User: The target is a bacterial four helix bundle protein, possibly one domain of it: MAGKVAQLKDLEVYQLSTKLGEDVWNVVIHMDDFARSTLGKQWIRSADSVAANISEGFGRYFYKEHRLFLFYARGSLSETETWLQKSFKRGYISQELFNRLSKDIRNLRIKLNNYIHSIGKQTKIYLKEPDDNQMTTG

The starting design is a 63-residue minibinder: MSEKEKRIRAKANKYLRLRGKEGTELGKRIVEFIVAAMAPDDEEEEDEEEIVKSFVERMLANQ

The two are predicted to dock like this:
């Protein structure tokens, strides 16, 4: 962990989630006033929360705190997908944009899941020497 | 629906019920958020109930 991703800016899930937030922002600012003040507000909030929660977790020393924020990020990503689907169904975004953002969300979900697993794997490796810590399997 | 998802839903609804929010529109959104956050993979969390409780408390407090 320390030698490969020392800074938040270099973390792939942070980069991808930041781009997602920027992309959603750029879609919502061109919606009409009604959409911006209703579903647009919700969509921006959830999209920006993905990167914000990843950032919060990255600053935590303890594994369980880091994991908890990554769970919040994963929930926010699913919420972002819901608002994407609603925006498409309500006629606010094109089929092409819907397909692109759906693909980006799907890719980020995979990367985020992998990152969550990698954090747990590193913690279990470090805890193996003191066997009587929170050991079950794995 | 997986067994993990069933457990998480049951725990989330338990804590929402204690706060008088089970079945409300807000409560339903909170349950779906928690399921999406915790249930997408097969991994078992040793502190599952503690995590679900904290999600419910945080999300209700942010209203």
């Amino acid at each position: 962990m320390a030698g490969k991703v020392a800074q938040l800016k270099d973390l792939e899930v942070y980069q991808l989630s930041t781009k997602l937030g920027e992309d959603v922002w750029n879609v919502v600012i061109h919606m009409d006033d009604f959409a911006r003040s209703t579903l647009g507000k919700q969509w921006i909030r959830s999209a920006d929360s993905v990167a914000a929660n990843i950032s919060e977790g990255f600053g935590r020393y303890f594994y369980k705190e880091h994991r908890l924020f990554l769970f919040y990020a994963r929930g926010s990503l699913s919420e972002t997908e819901t608002w994407l689907q609603k925006s498409f169904k309500r006629g606010y975004i094109s089929q092409e944009l819907f397909n692109r953002l759906s693909k980006d969300i799907r890719n980020l979900r995979i990367k985020l899941n992998n990152y969550i697993h990698s954090i747990g794997k590193q913690t279990k490796i470090y805890l193996k020497e003191p066997d009587d810590n929170q050991m079950t399997t794995g | 629906m997986s067994e993990k998802e069933k457990r998480i839903r049951a725990k989330a609804n338990k804590y929402l019920r204690l706060r008088g929010k089970e079945g409300t529109e807000l409560g339903k959104r909170i349950v779906e958020f928690i399921v999406a956050a915790m249930a997408p993979d097969d991994e078992e969390e040793e502190d599952e109930e503690e995590i679900v409780k904290s999600f419910v408390e945080r999300m209700l407090a942010n209203q």

Where do they meet?

Advisor: Every structure and outcome here is a model's prediction about the interface, not a measurement. The site is helical, with a hydrophobic patch of target L68, F71 and Y72 beside the tiny G75, bordered by the basic K64, R67 and R74.

The binder covers the patch with F33 and A37 from helix 2 and I51, F55 and R58 from helix 3. In the acidic loop between them, D41 forms a salt bridge with target R74, E45 and D47 pair with target R67, and E43 rests against target H117.

User: Taking that design as the baseline, what do F33M and E46K do?

Advisor: They give a predicted loss. Binder F33 lies across target Y72, G75 and S76, whereas methionine keeps G75 and trades the others for E79. A flat ring may cover the surface over a glycine better. Loop position 46 has no lasting target contact either way, but its charge reversal could also contribute.

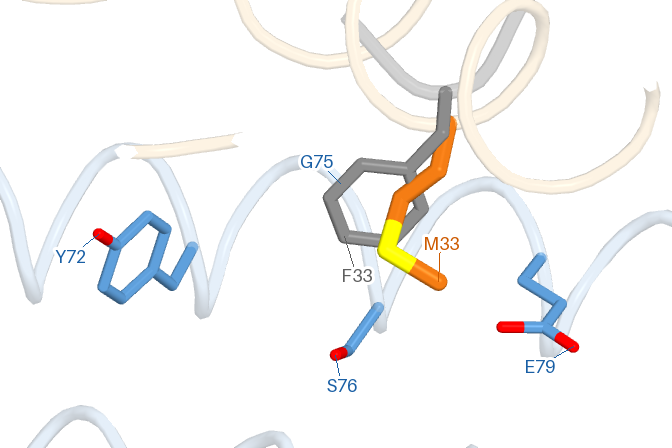
F33M near target Y72, G75, S76 and E79, with the old side chain gray, the new one orange and target residues blue. The close-ups each come from a single predicted structure, whose polar contacts are dashed; a bond that most other predictions lack is treated as absent in the text.

User: What about A37Y with E45L?

Advisor: The pair ranks far lower, and the binder can no longer be placed reliably. In the baseline, A37 sits against target F71 while its backbone hydrogen-bonds to target R74, and E45 touches target R67 and F71. Tyrosine probably cannot fit where alanine does, though leucine also gives up a charge.

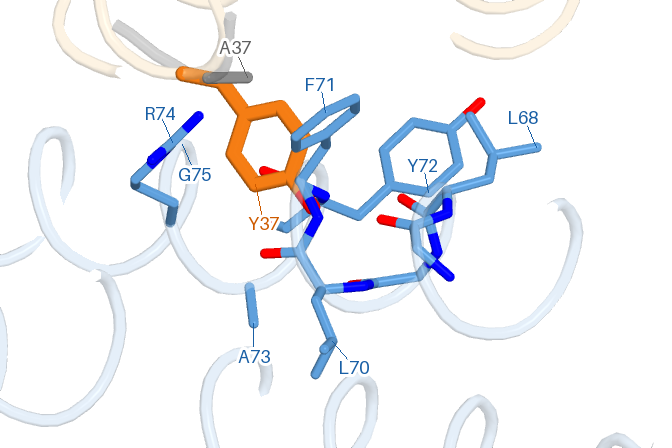
A37Y overlaid on the baseline pose, among target residues including F71, R74 and G75.

User: How does I51Q fare?

Advisor: It comes out about level, so the baseline stays. On helix 3, isoleucine touches target F71, while glutamine leans on target L68. The position apparently accepts a polar group on a side chain long enough to reach the patch.

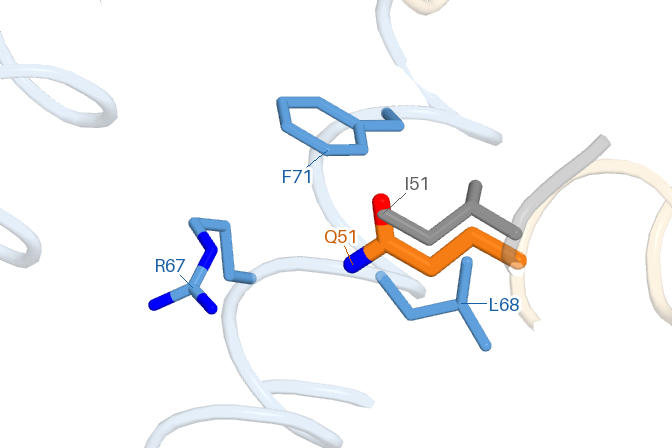
I51Q with target R67, L68 and F71.

User: And F55Y, on the same helix?

Advisor: That change is a large predicted loss. Binder F55 nestles among target L68, F71 and Y72, and with tyrosine no dependable arrangement emerges. The only addition is a hydroxyl, which may crowd the patch or be buried without a hydrogen-bond partner.

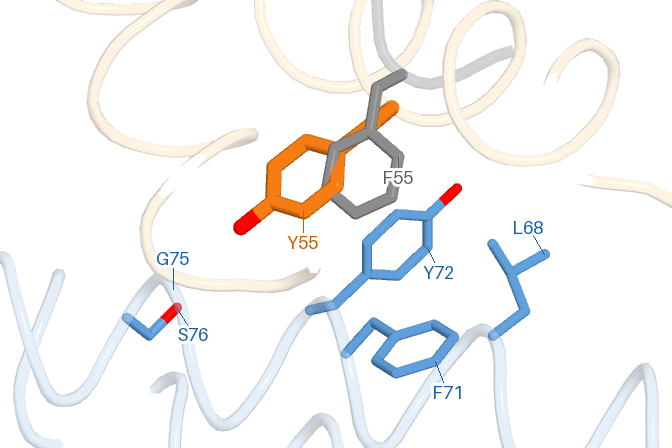
F55Y with target L68, F71, Y72, G75 and S76.

User: Suppose the step combines A37F and F55R.

Advisor: It comes out far behind in the prediction. Both original residues touch target F71, and the variant has no trustworthy pose. Bulk at 37 and a charge in the hydrophobic patch are each plausible causes, which this step cannot separate.

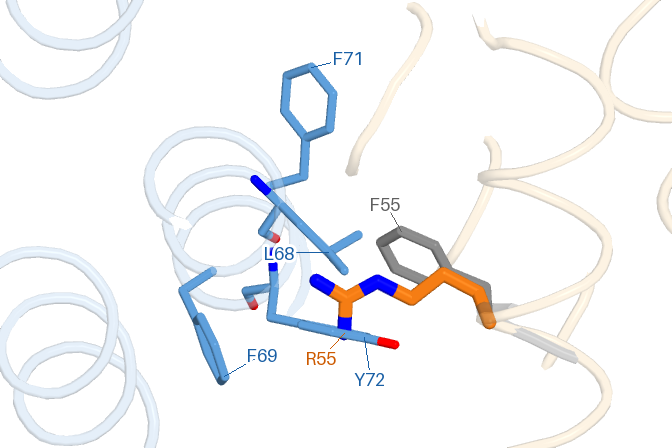
F55R overlaid on the baseline pose, with target L68, F69, F71 and Y72.

User: What happens with A37M and I51E?

Advisor: Predicted affinity is far lower. Binder A37 and I51 meet target F71 from different helices, and their replacements leave the docking uncertain. Methionine may be too large despite its flexibility, and glutamate may be costly beside an aromatic face.

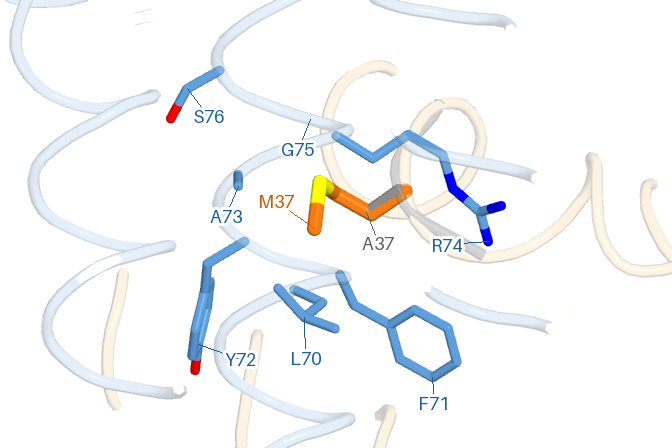
A37M overlaid on the baseline pose, near target F71, Y72, R74 and G75.

User: And A37Q alone?

Advisor: It is far inferior by the score, with no reliable placement. Changing this position is therefore enough for a large predicted loss. Alanine probably lets helix 2 approach target F71 closely enough for the backbone hydrogen bond to target R74, and a longer side chain would hold it away.

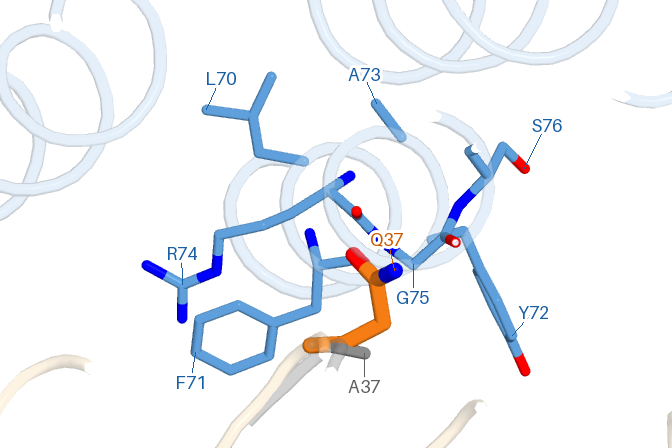
A37Q overlaid on the baseline pose, near target F71, Y72, R74 and G75.

User: In the loop, what do E45H and D47E do?

Advisor: The ranking hardly moves, and neither is kept. Histidine at 45 retains the contact with target F71 but loses the salt bridge to target R67. The longer acid at 47 switches from target R67 to K64. Those particular R67 pairings therefore seem replaceable.

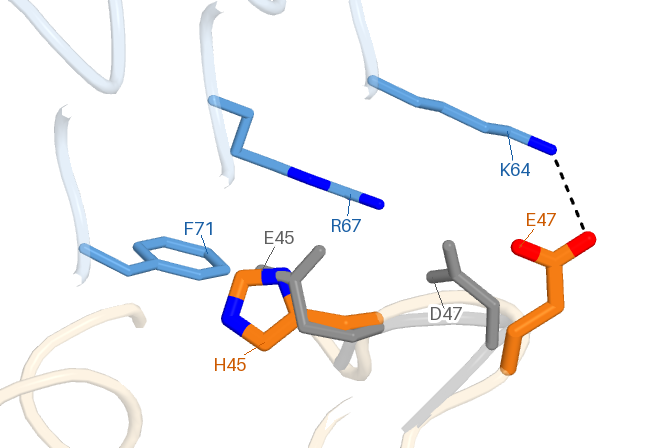
E45H and D47E with target K64, R67 and F71.

User: How about A37T?

Advisor: It ranks far lower. The model finds no convincing pose to replace the one with alanine against target F71 and R74. Threonine is only modestly larger, but it branches right next to the backbone and favors helices less. The result suggests very little spare room here.

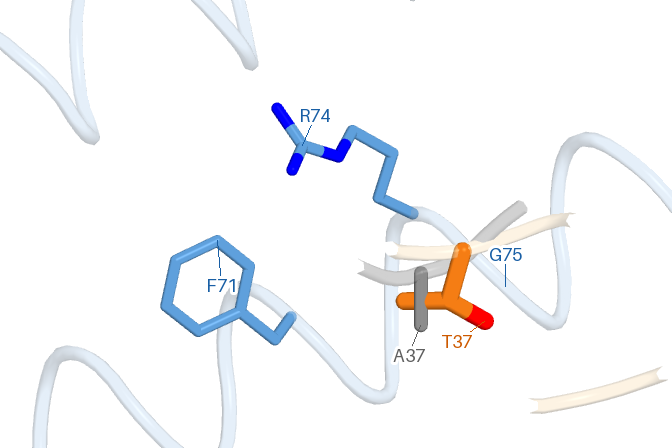
A37T with target F71, R74 and G75.

User: What if F33Y accompanies A37T?

Advisor: The result is again a large predicted loss. The complex is too uncertain to show whether tyrosine keeps the contacts of binder F33 with target Y72, G75 and S76. Since A37T alone already falls far behind, this says little about F33Y except that it offers no rescue.

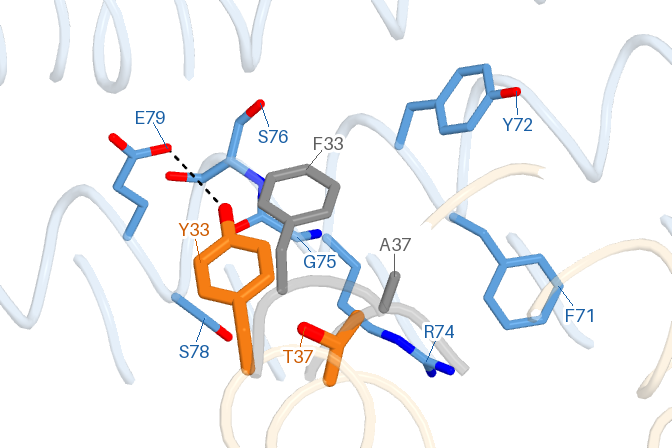
F33Y and A37T among target residues including F71, Y72, R74, G75 and S76.

User: What comes of V35A with E45Y?

Advisor: This step is a predicted gain, and both changes enter the baseline. At loop position 45, tyrosine gives up the salt bridge to target R67 and lies against both R67 and F71. An aromatic ring suits both the flat end of an arginine and another ring, so it may extend the covered patch. Position 35 on helix 2 makes no persistent target contact before or after. That makes tyrosine the likelier cause, though it is not tested alone.

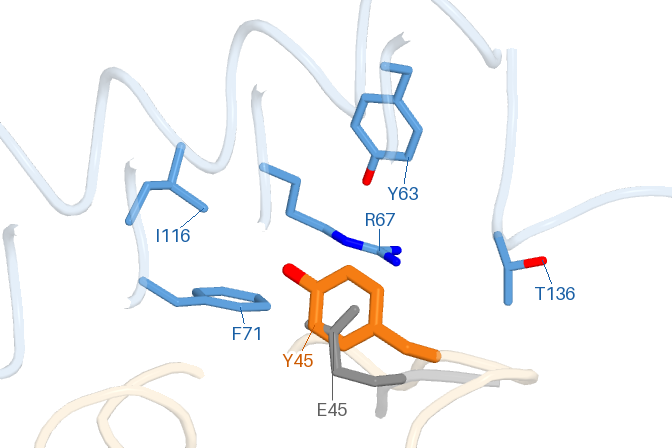
E45Y with target Y63, R67, F71, I116 and T136.

User: From that baseline, what about D41H and I51F?

Advisor: They come out behind in the prediction. Binder D41 has a salt bridge to target R74, while histidine only grazes target R74 and N113, and binder P40 loses its R74 contact too. Phenylalanine at 51 adds target R67 and L68 to F71, binder M38 reaches target F71, and binder E43 picks up a salt bridge to R74. The new contacts may not make up for a disturbed loop, or the ring may fit awkwardly.

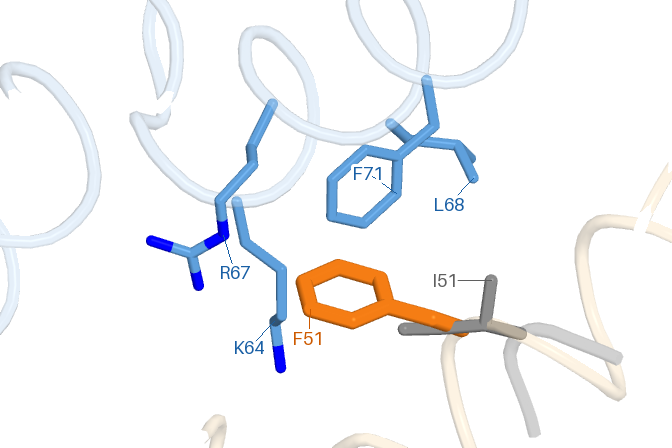
I51F with target K64, R67, L68 and F71.

User: What does F55M do?

Advisor: Predicted affinity is higher, and M55 joins the baseline. Methionine touches the same target residues as phenylalanine, L68, F71 and Y72, and binder M38 now settles against target F71 as well. A flexible nonpolar chain may mold to the patch and let the helices seat more snugly.

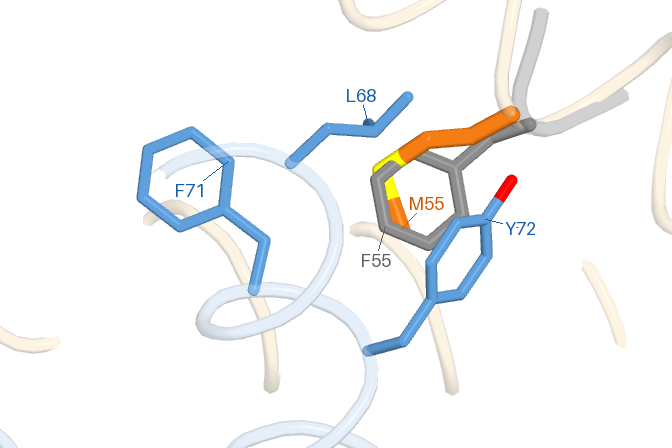
F55M with target L68, F71 and Y72.

User: And S54Y next door?

Advisor: It is essentially a tie, so serine stays. On helix 3, serine only brushes target L68 and Y72, whereas tyrosine rests on L68. Binder P40 also gains a backbone hydrogen bond to target N113. The contacts do not explain why these additions bring no predicted gain.

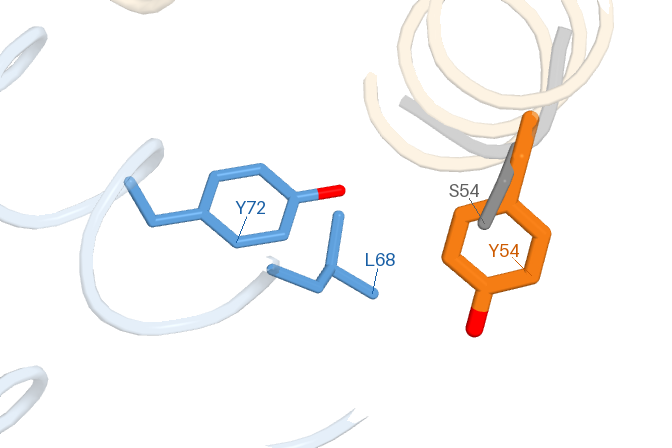
S54Y with target L68 and Y72.

User: How do E43M and I51V fare together?

Advisor: They are far inferior by the score, and the binder's placement becomes unreliable. In the baseline, E43 hydrogen-bonds to target H117, and I51 touches target R67 and F71. Methionine removes the hydrogen-bonding carboxylate and valine shortens the reach of position 51, so either could be responsible.

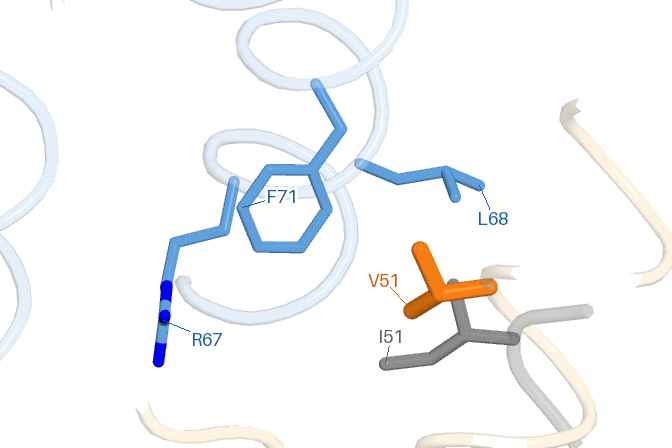
I51V with target R67, L68 and F71.

User: What about M55L?

Advisor: It ranks about the same, and methionine is retained. Leucine keeps target L68 but lets go of F71 and Y72. Binder M38 also leaves target F71, and binder F33 leaves target E79. Meanwhile binder S54 meets target L68 and binder R58 hydrogen-bonds to target N53, which may compensate.

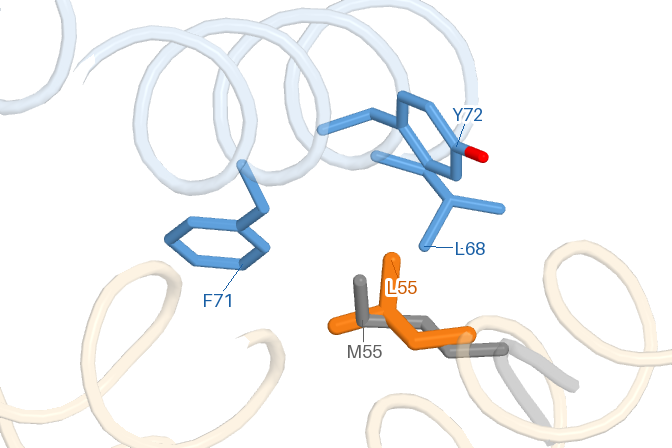
M55L with target L68, F71 and Y72.

User: And I51T?

Advisor: It brings a large predicted loss. Threonine still touches target F71 but no longer R67, the binder shifts on the target, and binder F33 loses target E79. Polarity alone is an unlikely explanation, because glutamine is tolerated on the starting design. Inadequate length fits better, and agrees with the step containing valine.

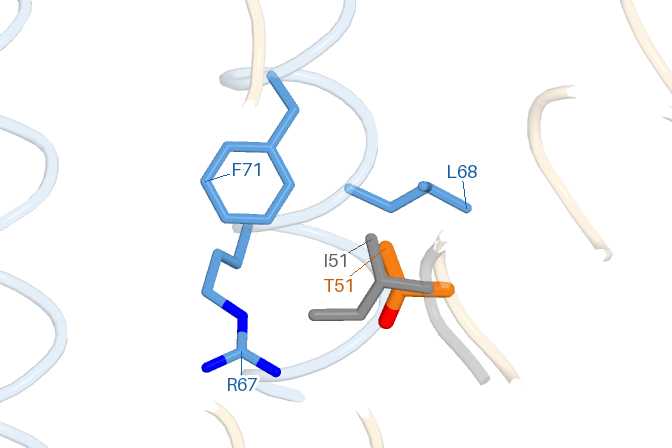
I51T with target R67, L68 and F71.

User: What is the effect of A36L?

Advisor: Predicted affinity is lower. This helix 2 alanine just skims target R74 and S78. Leucine makes fuller contact with S78, but binder M38 comes off target F71. The extra bulk may prop the helix away from the central patch.

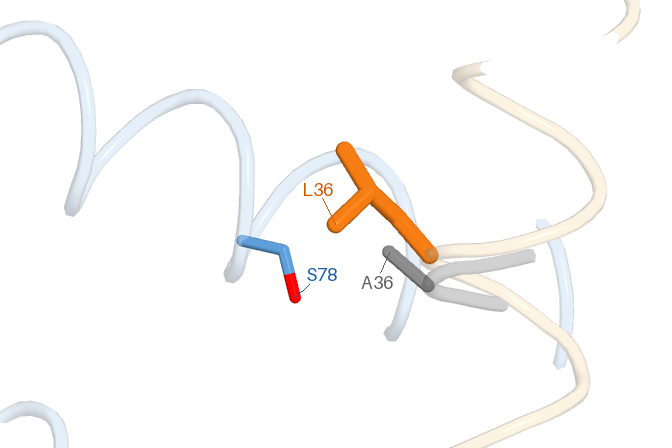
A36L with target S78.

User: What about A37D together with M55L?

Advisor: The pair falls far behind in the prediction. No credible pose remains to preserve the contacts of binder A37 with target F71 and R74, or of binder M55 with the patch. Because M55L alone is about neutral, aspartate is the probable cause, presumably by forcing a larger, charged group into a tight space.

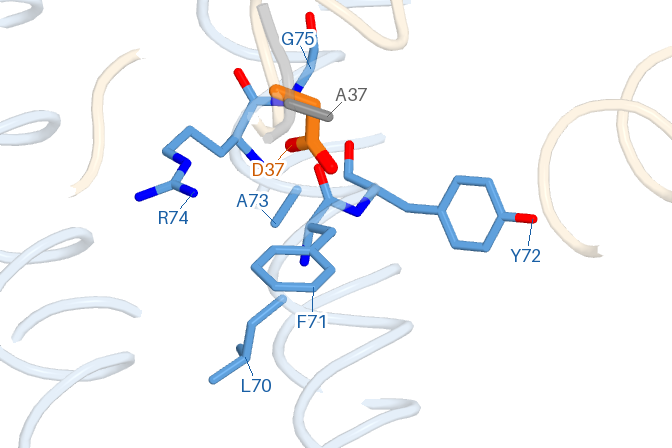
A37D overlaid on the baseline pose, near target F71, Y72, R74 and G75.

User: Which design is best overall?

Advisor: The one carrying V35A, E45Y and F55M, which ranks far higher than the start and has a confidently predicted interface: MSEKEKRIRAKANKYLRLRGKEGTELGKRIVEFIAAAMAPDDEEYEDEEEIVKSMVERMLANQ

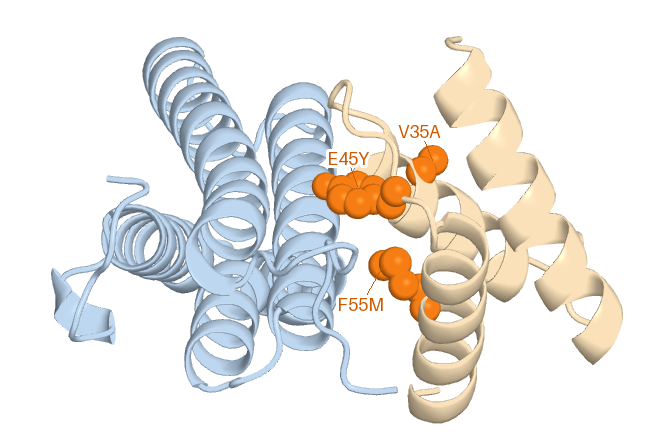
The whole final complex, with the target pale blue, the binder pale orange and the side chains changed by V35A, E45Y and F55M as orange spheres.

User: So what does this target want from a binder?

Advisor: The predictions favor a close, mostly nonpolar fit around target F71, supplied by binder A37, M38, Y45, I51 and M55. Position 37 looks strictest: every replacement for alanine, alone or paired, comes with a large predicted loss. Alanine is also preferred to leucine at 36.

At binder 55, they favor methionine, with leucine about equal, over phenylalanine. At 51, they favor the reach of isoleucine, with glutamine tolerated on the starting design. Phenylalanine at 33, over target G75, and tyrosine at 45, against target R67 and F71, are the best-supported choices, though that evidence comes from paired changes.

Around the rim, the top-ranked design keeps binder D41 paired with target R74, binder D47 with target K64 and R67, and binder E43 with target H117. The predictions argue against bulk at 36 or 37, a short side chain such as threonine at 51, and tyrosine or probably a charge at 55. They reward a snug fit at the central patch more than extra contacts at its edge.